Substitutions in a nanobody designed against toxin HicA

Target, the bacterial toxin HicA: MNARRILERILFGSKNVRFDDLIKLAEAYGFRLERTNGSHHIFIHTGVRELLNLQDVNGMAKPYQIRQLLKLVEMYSLKIGE

Starting nanobody (VHH), numbered sequentially along the chain: EVQLVESGGGVVQPGGSLRLSCAASGFTFSTYIMYWYRQAAGIERELIASIFDEDLTGYVDSVKGRFTISRDNSENTMYLQMNSLRAEDTGLYYCTAARLTRIPFGASEFPYWGQGTLVTVSS

Predicted structure:
């Protein structure tokens, strides 16, 4: 599933977002995986001061993780394909 | 204070068209995701369309290709162009809004609702 379709599903309020799809969305915004610490995947973005910590919970993304990503997207005005 | 006012509903024949408007105030319109819901008699409200910007829109399958959501940030107004209307589209249409940082996961998480605008599709 491409990043725009993932975002559309999130905007439609889907709670059934796979962790792999959340990762694809983060990467489409320009985040890249820096390291893993257990189930935690730590991402960085050259234009973003904060680290993004996403946790794989049985292959699924939790709503709060989706909100964490989107908070940075709004705060730094990120666009898909950057 | 947040206010959402829907308008543009009416009675139309099957195959007809209507354009709904949602006038918004009390928040920074351009930073919010806007949503259209509808409610048929005896049924829970259903999300039918959403928009953040011109490239980020979503539709329920039953309206894809027939309905177009749009917004005009200079007028603080969202629109729903409804074409090829069917009897099943009859219902009360509501708009609502959420910040990107507070995306709701279900109708119960929205804090604001207007009074709705009634759409009746009848032959």
């Amino acid at each position: 599933m491409n990043a725009r379709r993932i975002l559309e599903r999130i905007l439609f309020g889907s709670k059934n977002v796979r962790f792999d799809d959340l990762i694809k969305l983060a990467e489409a915004y320009g985040f890249r995986l820096e390291r893993t610490n257990g189930s935690h995947h730590i991402f960085i973005h050259t234009g973003v001061r904060e680290l993004l910590n996403l946790q794989d919970v049985n292959g699924m993304a939790k709503p709060y993780q989706i909100r964490q990503l989107l908070k940075l997207v709004e705060m730094y005005s990120l666009k898909i394909g950057e | 204070e947040v206010q959402l006012v829907e308008s543009g509903g009416g009675v139309v024949q099957p195959g007809g068209s209507l354009r709904l408007s949602c006038a918004a105030s009390g928040f920074t319109f351009s930073t919010y995701i806007m949503y259209w819901y509808r409610q048929a008699a005896g049924i829970e409200r259903e999300l039918i369309a959403s928009i953040f910007d011109e490239d980020l829109t979503g539709y329920v399958d039953s309206v894809k290709g027939r309905f177009t959501i749009s917004r005009d940030n200079s007028e603080n107004t969202m629109y729903l162009q409804m074409n090829s209307l069917r009897a099943e589209d009859t219902g009360l249409y509501y708009c609502t809004a959420a910040r990107l940082t507070r995306i709701p996961f279900g109708a119960s998480e929205f804090p604001y609702w207007g009074q709705g605008t009634l759409v009746t599709v009848s032959s």

Binding was never measured, and all structures and outcomes described here are computational predictions.

(1) G58S was made in CDR2 of the starting nanobody, the first parent, where the glycine only grazed target F12. The substitution was predicted to boost binding greatly, and this design became the parent. S58 packed against F12 and formed a hydrogen bond to the backbone of target E8. Elsewhere, binder F52 came to rest on target L11, and the backbone of binder T101 gained a hydrogen bond to target E74. A small polar side chain probably filled space that glycine had left empty, anchoring CDR2 to the target helix.

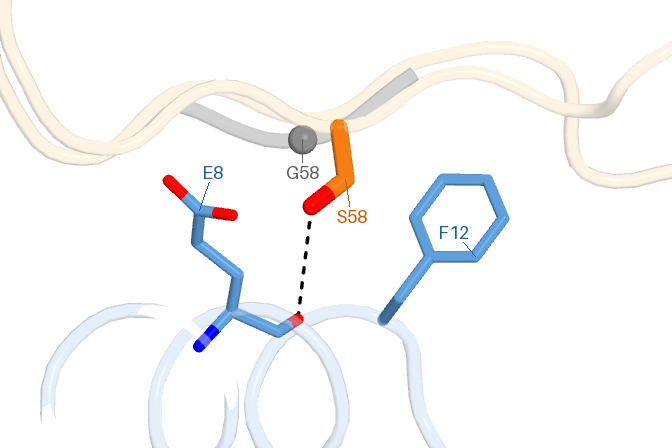
G58S beside target E8 and F12, with the old residue in gray, the new side chain in orange and target residues in blue. Dashes in these pictures mark polar contacts in a single prediction; the text follows the consensus of the predictions, so the two can differ.

(2) S50D replaced a CDR2 serine that lay against target F12. The calculation strongly disfavored the design, and the parent was kept. The complex could not be modelled reliably, so no contacts could be assigned to D50. A likely explanation is the cost of stripping water from a carboxylate to bury it beside an aromatic ring.

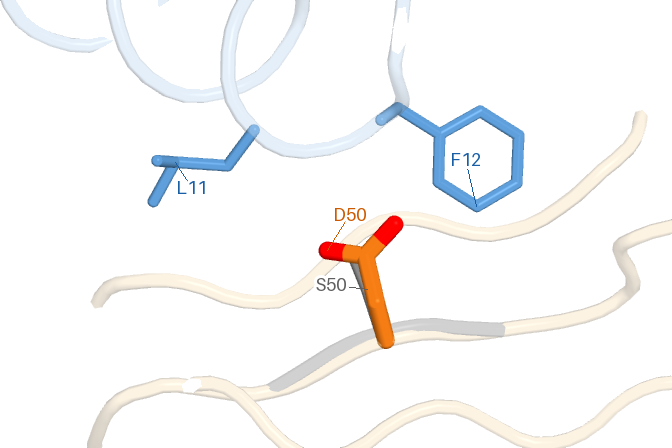
S50D laid onto the parent's pose, with target L11 and F12.

(3) F105M altered a CDR3 residue that reached both a target loop (G13, S14 and K15) and a target helix (P63, I66 and R67). This design underperformed the parent in silico and was dropped. M105 kept only the contact with K15. Binder L100 also lost its packing on target E74, and binder T101 its backbone hydrogen bond to that residue. A flexible chain apparently could not fill the space between loop and helix as the broad ring had, which may have loosened the rest of CDR3.

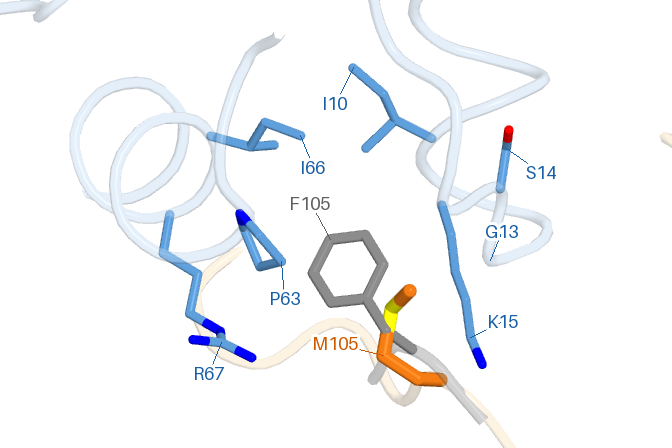
F105M with target I10, G13, S14, K15, P63, I66 and R67.

(4) T57N changed a CDR2 threonine that made only glancing contact with target E8. It was predicted to be harmless but no real help, and the parent stayed. N57 was just as peripheral, which probably explains the tolerance. The hydrogen bond from binder S58 to the E8 backbone disappeared without evident cost, suggesting that the benefit of G58S did not rest on that bond alone.

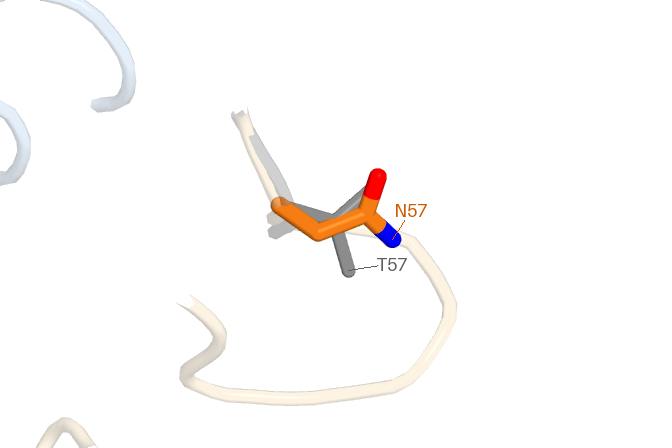
T57N, with no target residue near enough to be drawn.

(5) L56Y put an aromatic ring in place of a CDR2 leucine that touched target L7 and E8. By the score, the design was level with the parent, and it was not adopted. Y56 packed against target R4 and L7, and binder S58 again lost its hydrogen bond to the E8 backbone. The position seemed to have room for a larger side chain, which exchanged one contact for another without net gain.

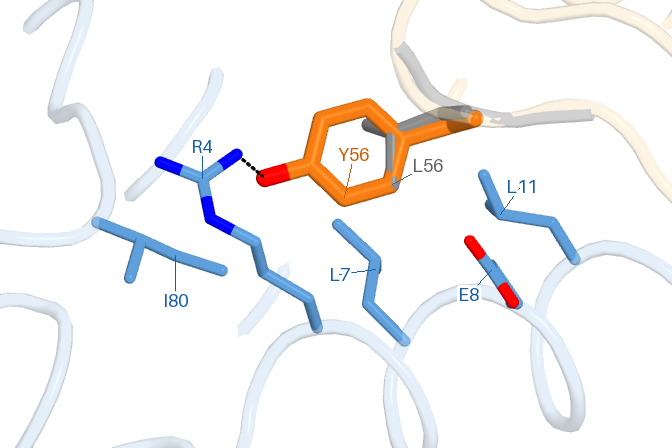
L56Y with target R4, L7, E8, L11 and I80.

(6) F105Q placed an amide where the CDR3 phenylalanine had contacted target G13 to K15, P63, I66 and R67. The substitution was predicted to be very harmful and was discarded. No dependable binding arrangement emerged. Together with design 3, this suggested that the site called for a large, flat, nonpolar group, and that glutamine, being polar as well as flexible, was an even poorer stand-in than methionine.

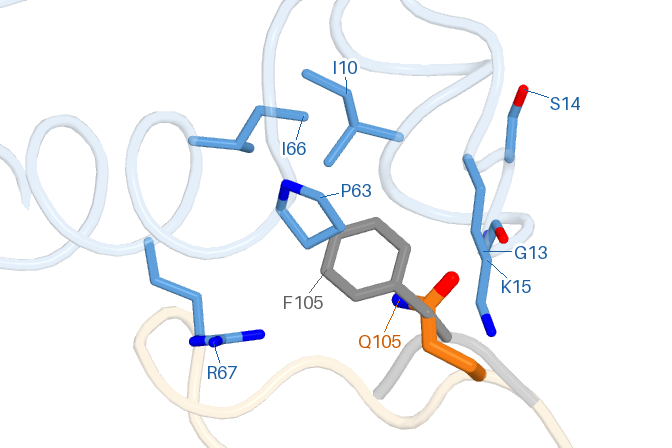
F105Q with target I10, G13, S14, K15, P63, I66 and R67.

(7) R99K/I103T changed two CDR3 residues. In the parent, R99 formed a salt bridge with target E74, while I103 packed against target L11 and L70 and made a backbone hydrogen bond to target R67. The pair was far inferior by the score and was not kept. The nanobody could not be placed on the target with any certainty. Threonine may have been too polar for the leucine patch, and lysine, although still positive, lacks the reach and hydrogen-bonding geometry of arginine. The two effects could not be separated.

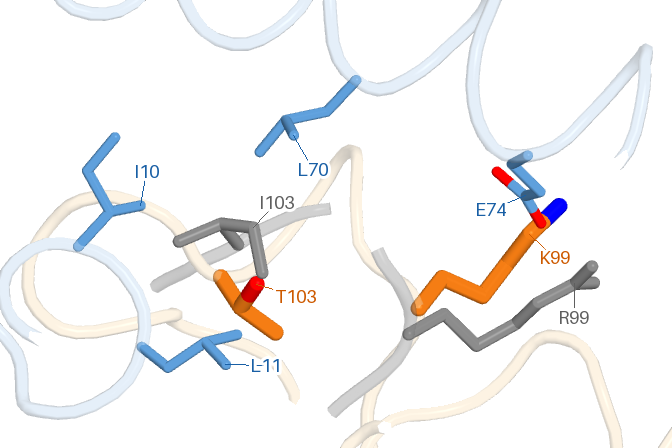
R99K/I103T with target I10, L11, L70 and E74.

(8) L100V shortened a CDR3 side chain that rested on target L70 and E74. It was predicted to diminish binding sharply, so the parent was retained. The modelled complex was too uncertain for contacts to be read from it. Since valine is also hydrophobic, shape was the more likely cause: it reaches less far than leucine and branches next to the backbone, where it may have constrained the loop.

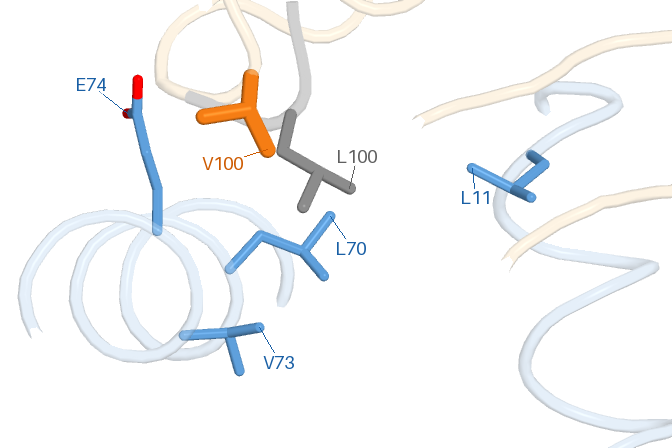
L100V with target L11, L70, V73 and E74.

(9) L56A/R99S trimmed both the CDR2 leucine lying on target L7 and E8 and the CDR3 arginine paired with target E74. The calculation disfavored this design, and neither substitution was carried forward. A56 scarcely reached E8, and S99 made no consistent contact with the target. The lost packing, the lost salt bridge or both could have accounted for the decline.

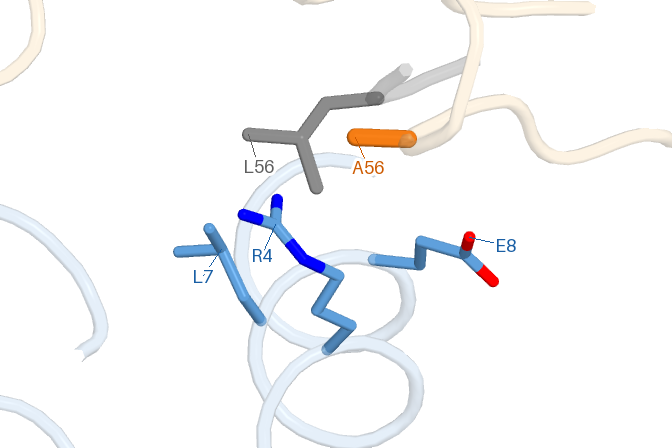
L56A with target R4, L7 and E8.

(10) R99M exchanged the arginine of the salt bridge with target E74 for a long, uncharged residue. The design underperformed by a wide margin in silico and was set aside. No trustworthy model of the complex was obtained. Methionine cannot pair with a carboxylate, so loss of the salt bridge probably contributed. That loss alone did not explain why the decline was steeper than in design 9, which also lacked the bridge.

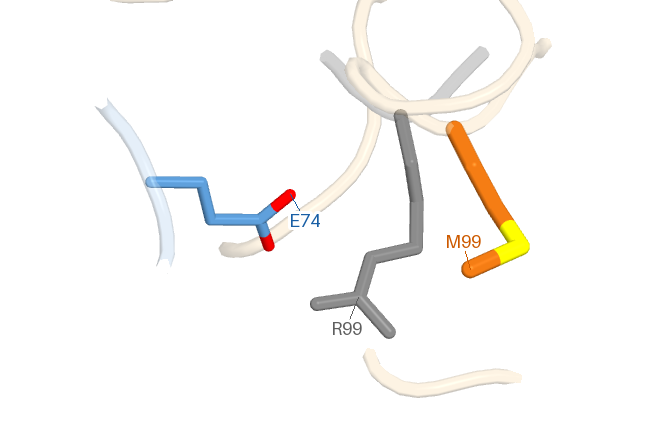
R99M with target E74.

(11) F52M replaced a CDR2 phenylalanine that leaned on target L11. The calculation neither favored nor disfavored it, and F52 was retained. M52 packed against the same leucine. In contrast to binder position 105, this site appeared to be served equally well by a nonpolar side chain without a ring.

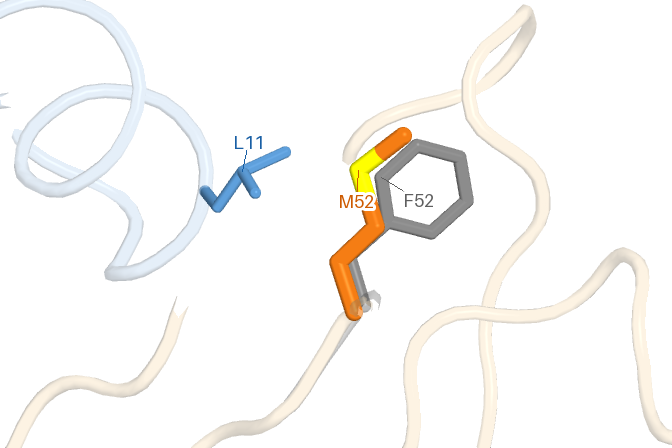
F52M with target L11.

(12) L56I/I103V made an aliphatic exchange in each of CDR2 and CDR3. L56 had contacted target L7 and E8, and I103 had contacted target L11 and L70, with a backbone hydrogen bond to target R67. The combination was predicted to be helpful and became the new parent. I56 added target R4 to the leucine's contacts, while V103 kept those of the isoleucine and added target I10. Binder D55 also formed a salt bridge with R4, and the backbone of binder L100 gained a hydrogen bond to target E74. The reshaped side chains may have let both loops settle more closely, but neither substitution was tested alone, so the credit belonged to the pair.

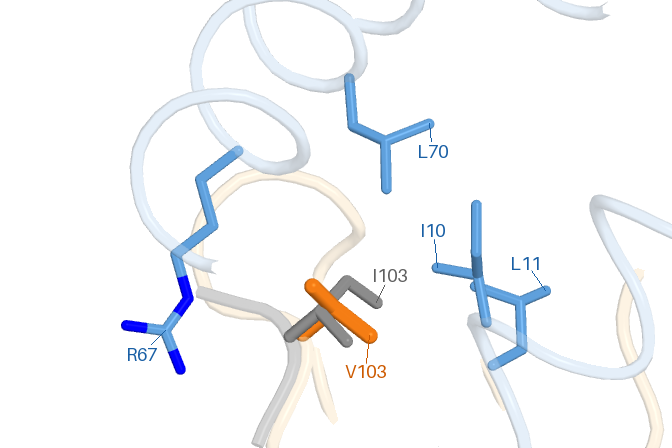
I103V with target I10, L11, R67 and L70.

(13) T101S removed a methyl group from a CDR3 threonine that packed against target K71 and E74 and bonded to E74 through its backbone. This design outperformed the parent in silico and took its place. S101 kept the K71 contact and the backbone hydrogen bond, and traded packing on E74 for a side-chain hydrogen bond to it. Binder R99 now packed against E74 as well as forming the salt bridge. Removing the branch beside the backbone may have eased the fit of the loop around the glutamate, so the new hydrogen bond was not necessarily the cause.

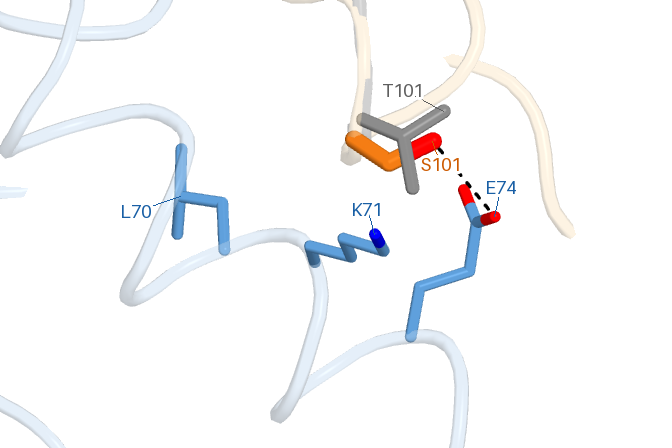
T101S with target L70, K71 and E74.

(14) S101M put a longer, nonpolar side chain in place of that serine, which touched target K71 and hydrogen-bonded to target E74. Predicted binding was essentially unchanged, and the parent kept S101. M101 gave up the side-chain hydrogen bond but packed against both K71 and E74 and preserved the backbone bond. The hydroxyl thus seemed dispensable, either because packing compensated or because the important feature, shared by serine and methionine, was the absence of a branch.

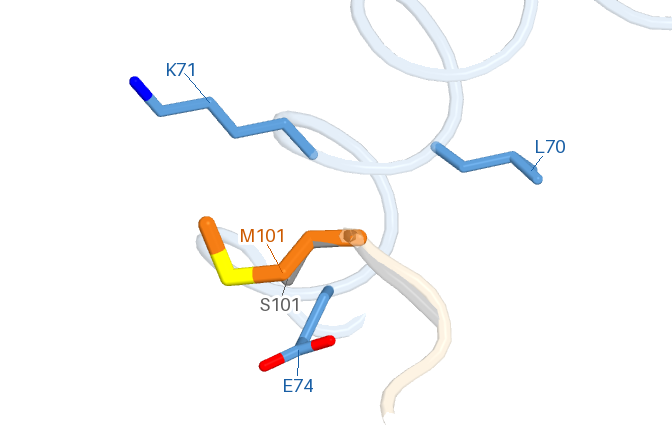
S101M with target L70, K71 and E74.

(15) L100W enlarged the CDR3 leucine, which in the current parent touched target L11 and L70 and made a backbone hydrogen bond to target E74. By the score, the design was markedly inferior, and it was rejected. W100 spread across target L7, L11, L70, V73 and E74, but the backbone hydrogen bonds from binder positions 100 and 101 to E74 were lost, as was the packing of binder R99 on it. The bulky indole probably pushed the loop out of position, at a cost that its wider contact did not repay.

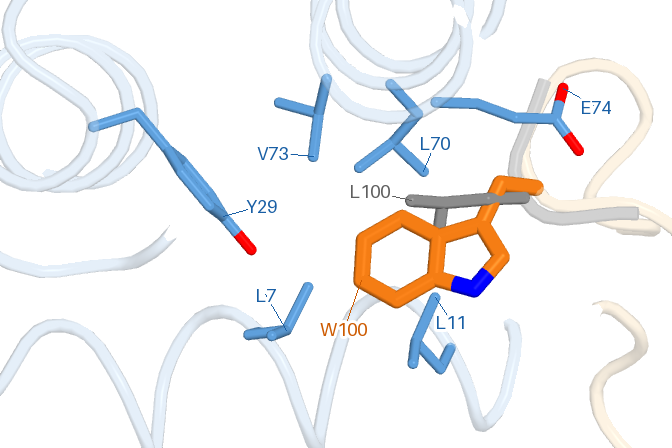
L100W with target L7, L11, Y29, L70, V73 and E74.

(16) L100V/S101E changed neighboring CDR3 residues that both hydrogen-bonded to target E74, with L100 also lying on target L11 and L70, and S101 on target K71. The pair was predicted to be highly harmful, and the parent stood. V100 touched only L70, and E101 stayed against K71 but brought its negative charge close to E74. Binder R99 lost both its salt bridge and its packing with E74, and binder F105 lost contact with target K15. Charge repulsion plausibly contributed, but L100V alone had been strongly disfavored in design 8, so the share due to S101E was unknown.

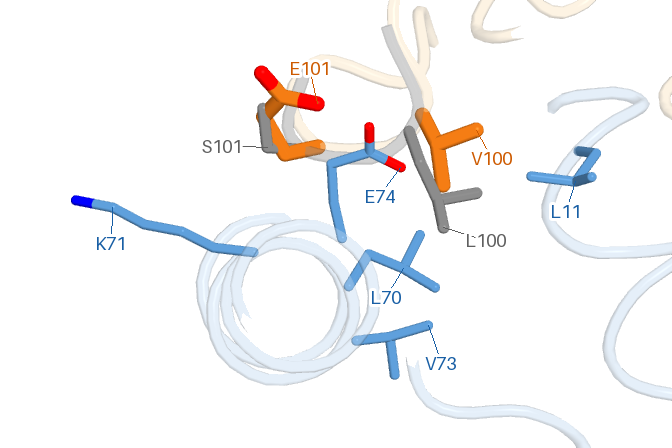
L100V/S101E with target L11, L70, K71, V73 and E74.

(17) R99H replaced the CDR3 arginine that both packed against target E74 and formed a salt bridge with it. The substitution was predicted to diminish binding and was not taken up. H99 still touched E74 but made no salt bridge. Binder L100 and S101 lost their backbone hydrogen bonds to E74, and L100 no longer reached target L11. Histidine is shorter and mostly neutral, and the spread of these losses suggested that arginine helped to hold the adjoining residues in place.

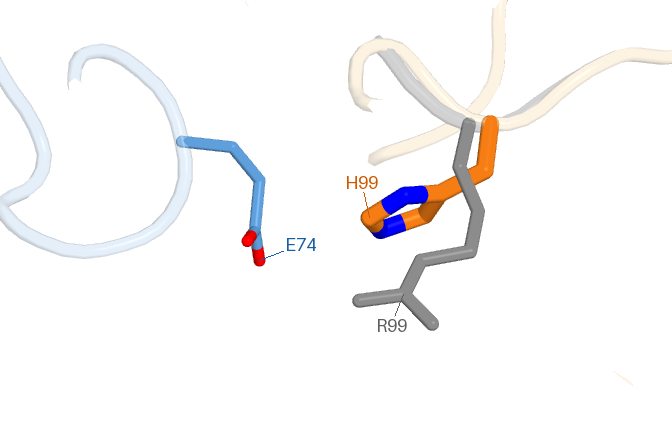
R99H with target E74.

The best design overall was design 13, G58S/L56I/I103V/T101S, which far outperformed the starting nanobody in silico and had a confidently predicted interface. Its sequence was: EVQLVESGGGVVQPGGSLRLSCAASGFTFSTYIMYWYRQAAGIERELIASIFDEDITSYVDSVKGRFTISRDNSENTMYLQMNSLRAEDTGLYYCTAARLSRVPFGASEFPYWGQGTLVTVSS

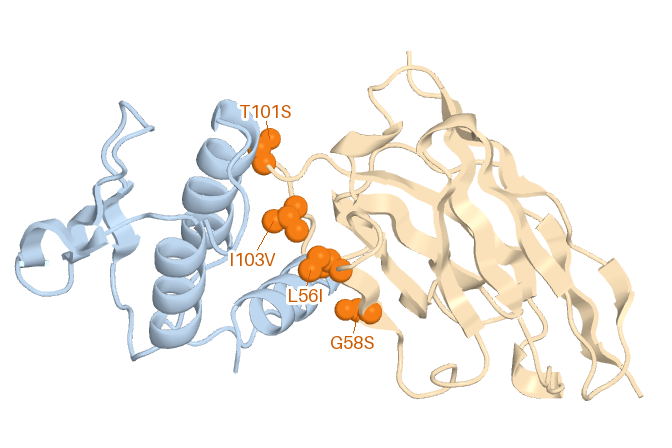
The whole final complex, with the target in pale blue, the binder in pale orange and the side chains changed by G58S/L56I/I103V/T101S as orange spheres.

Overall, the predictions favored a binder that covered the nonpolar patch at target L11, F12 and L70 and paired with the charges beside it. Binder I33, F52, L100 and V103 surrounded target L11, whose backbone was hydrogen-bonded by binder Y35, while binder L47, S50 and S58 met target F12. Small, uncharged side chains suited binder positions 50 and 58. In CDR3, the calculation favored phenylalanine at 105 to span the target loop and helix, leucine at 100, and arginine at 99 to pair with target E74, which also received backbone hydrogen bonds from positions 100 and 101. An unbranched, neutral residue, serine or methionine, served at 101. Target R67 was held by the backbone of binder V103 and a salt bridge from binder E109, which was never varied. Isoleucine at 56 and valine at 103 were favored as a pair, and binder positions 52, 56 and 57 each allowed some latitude.

The predictions argued against aspartate beside target F12, a flexible chain in place of the binder's F105 ring, a shorter or much bulkier residue at 100, and replacement of R99. A polar residue at 103 and an acidic one near target E74 were also suspect, although each was tried only alongside another substitution.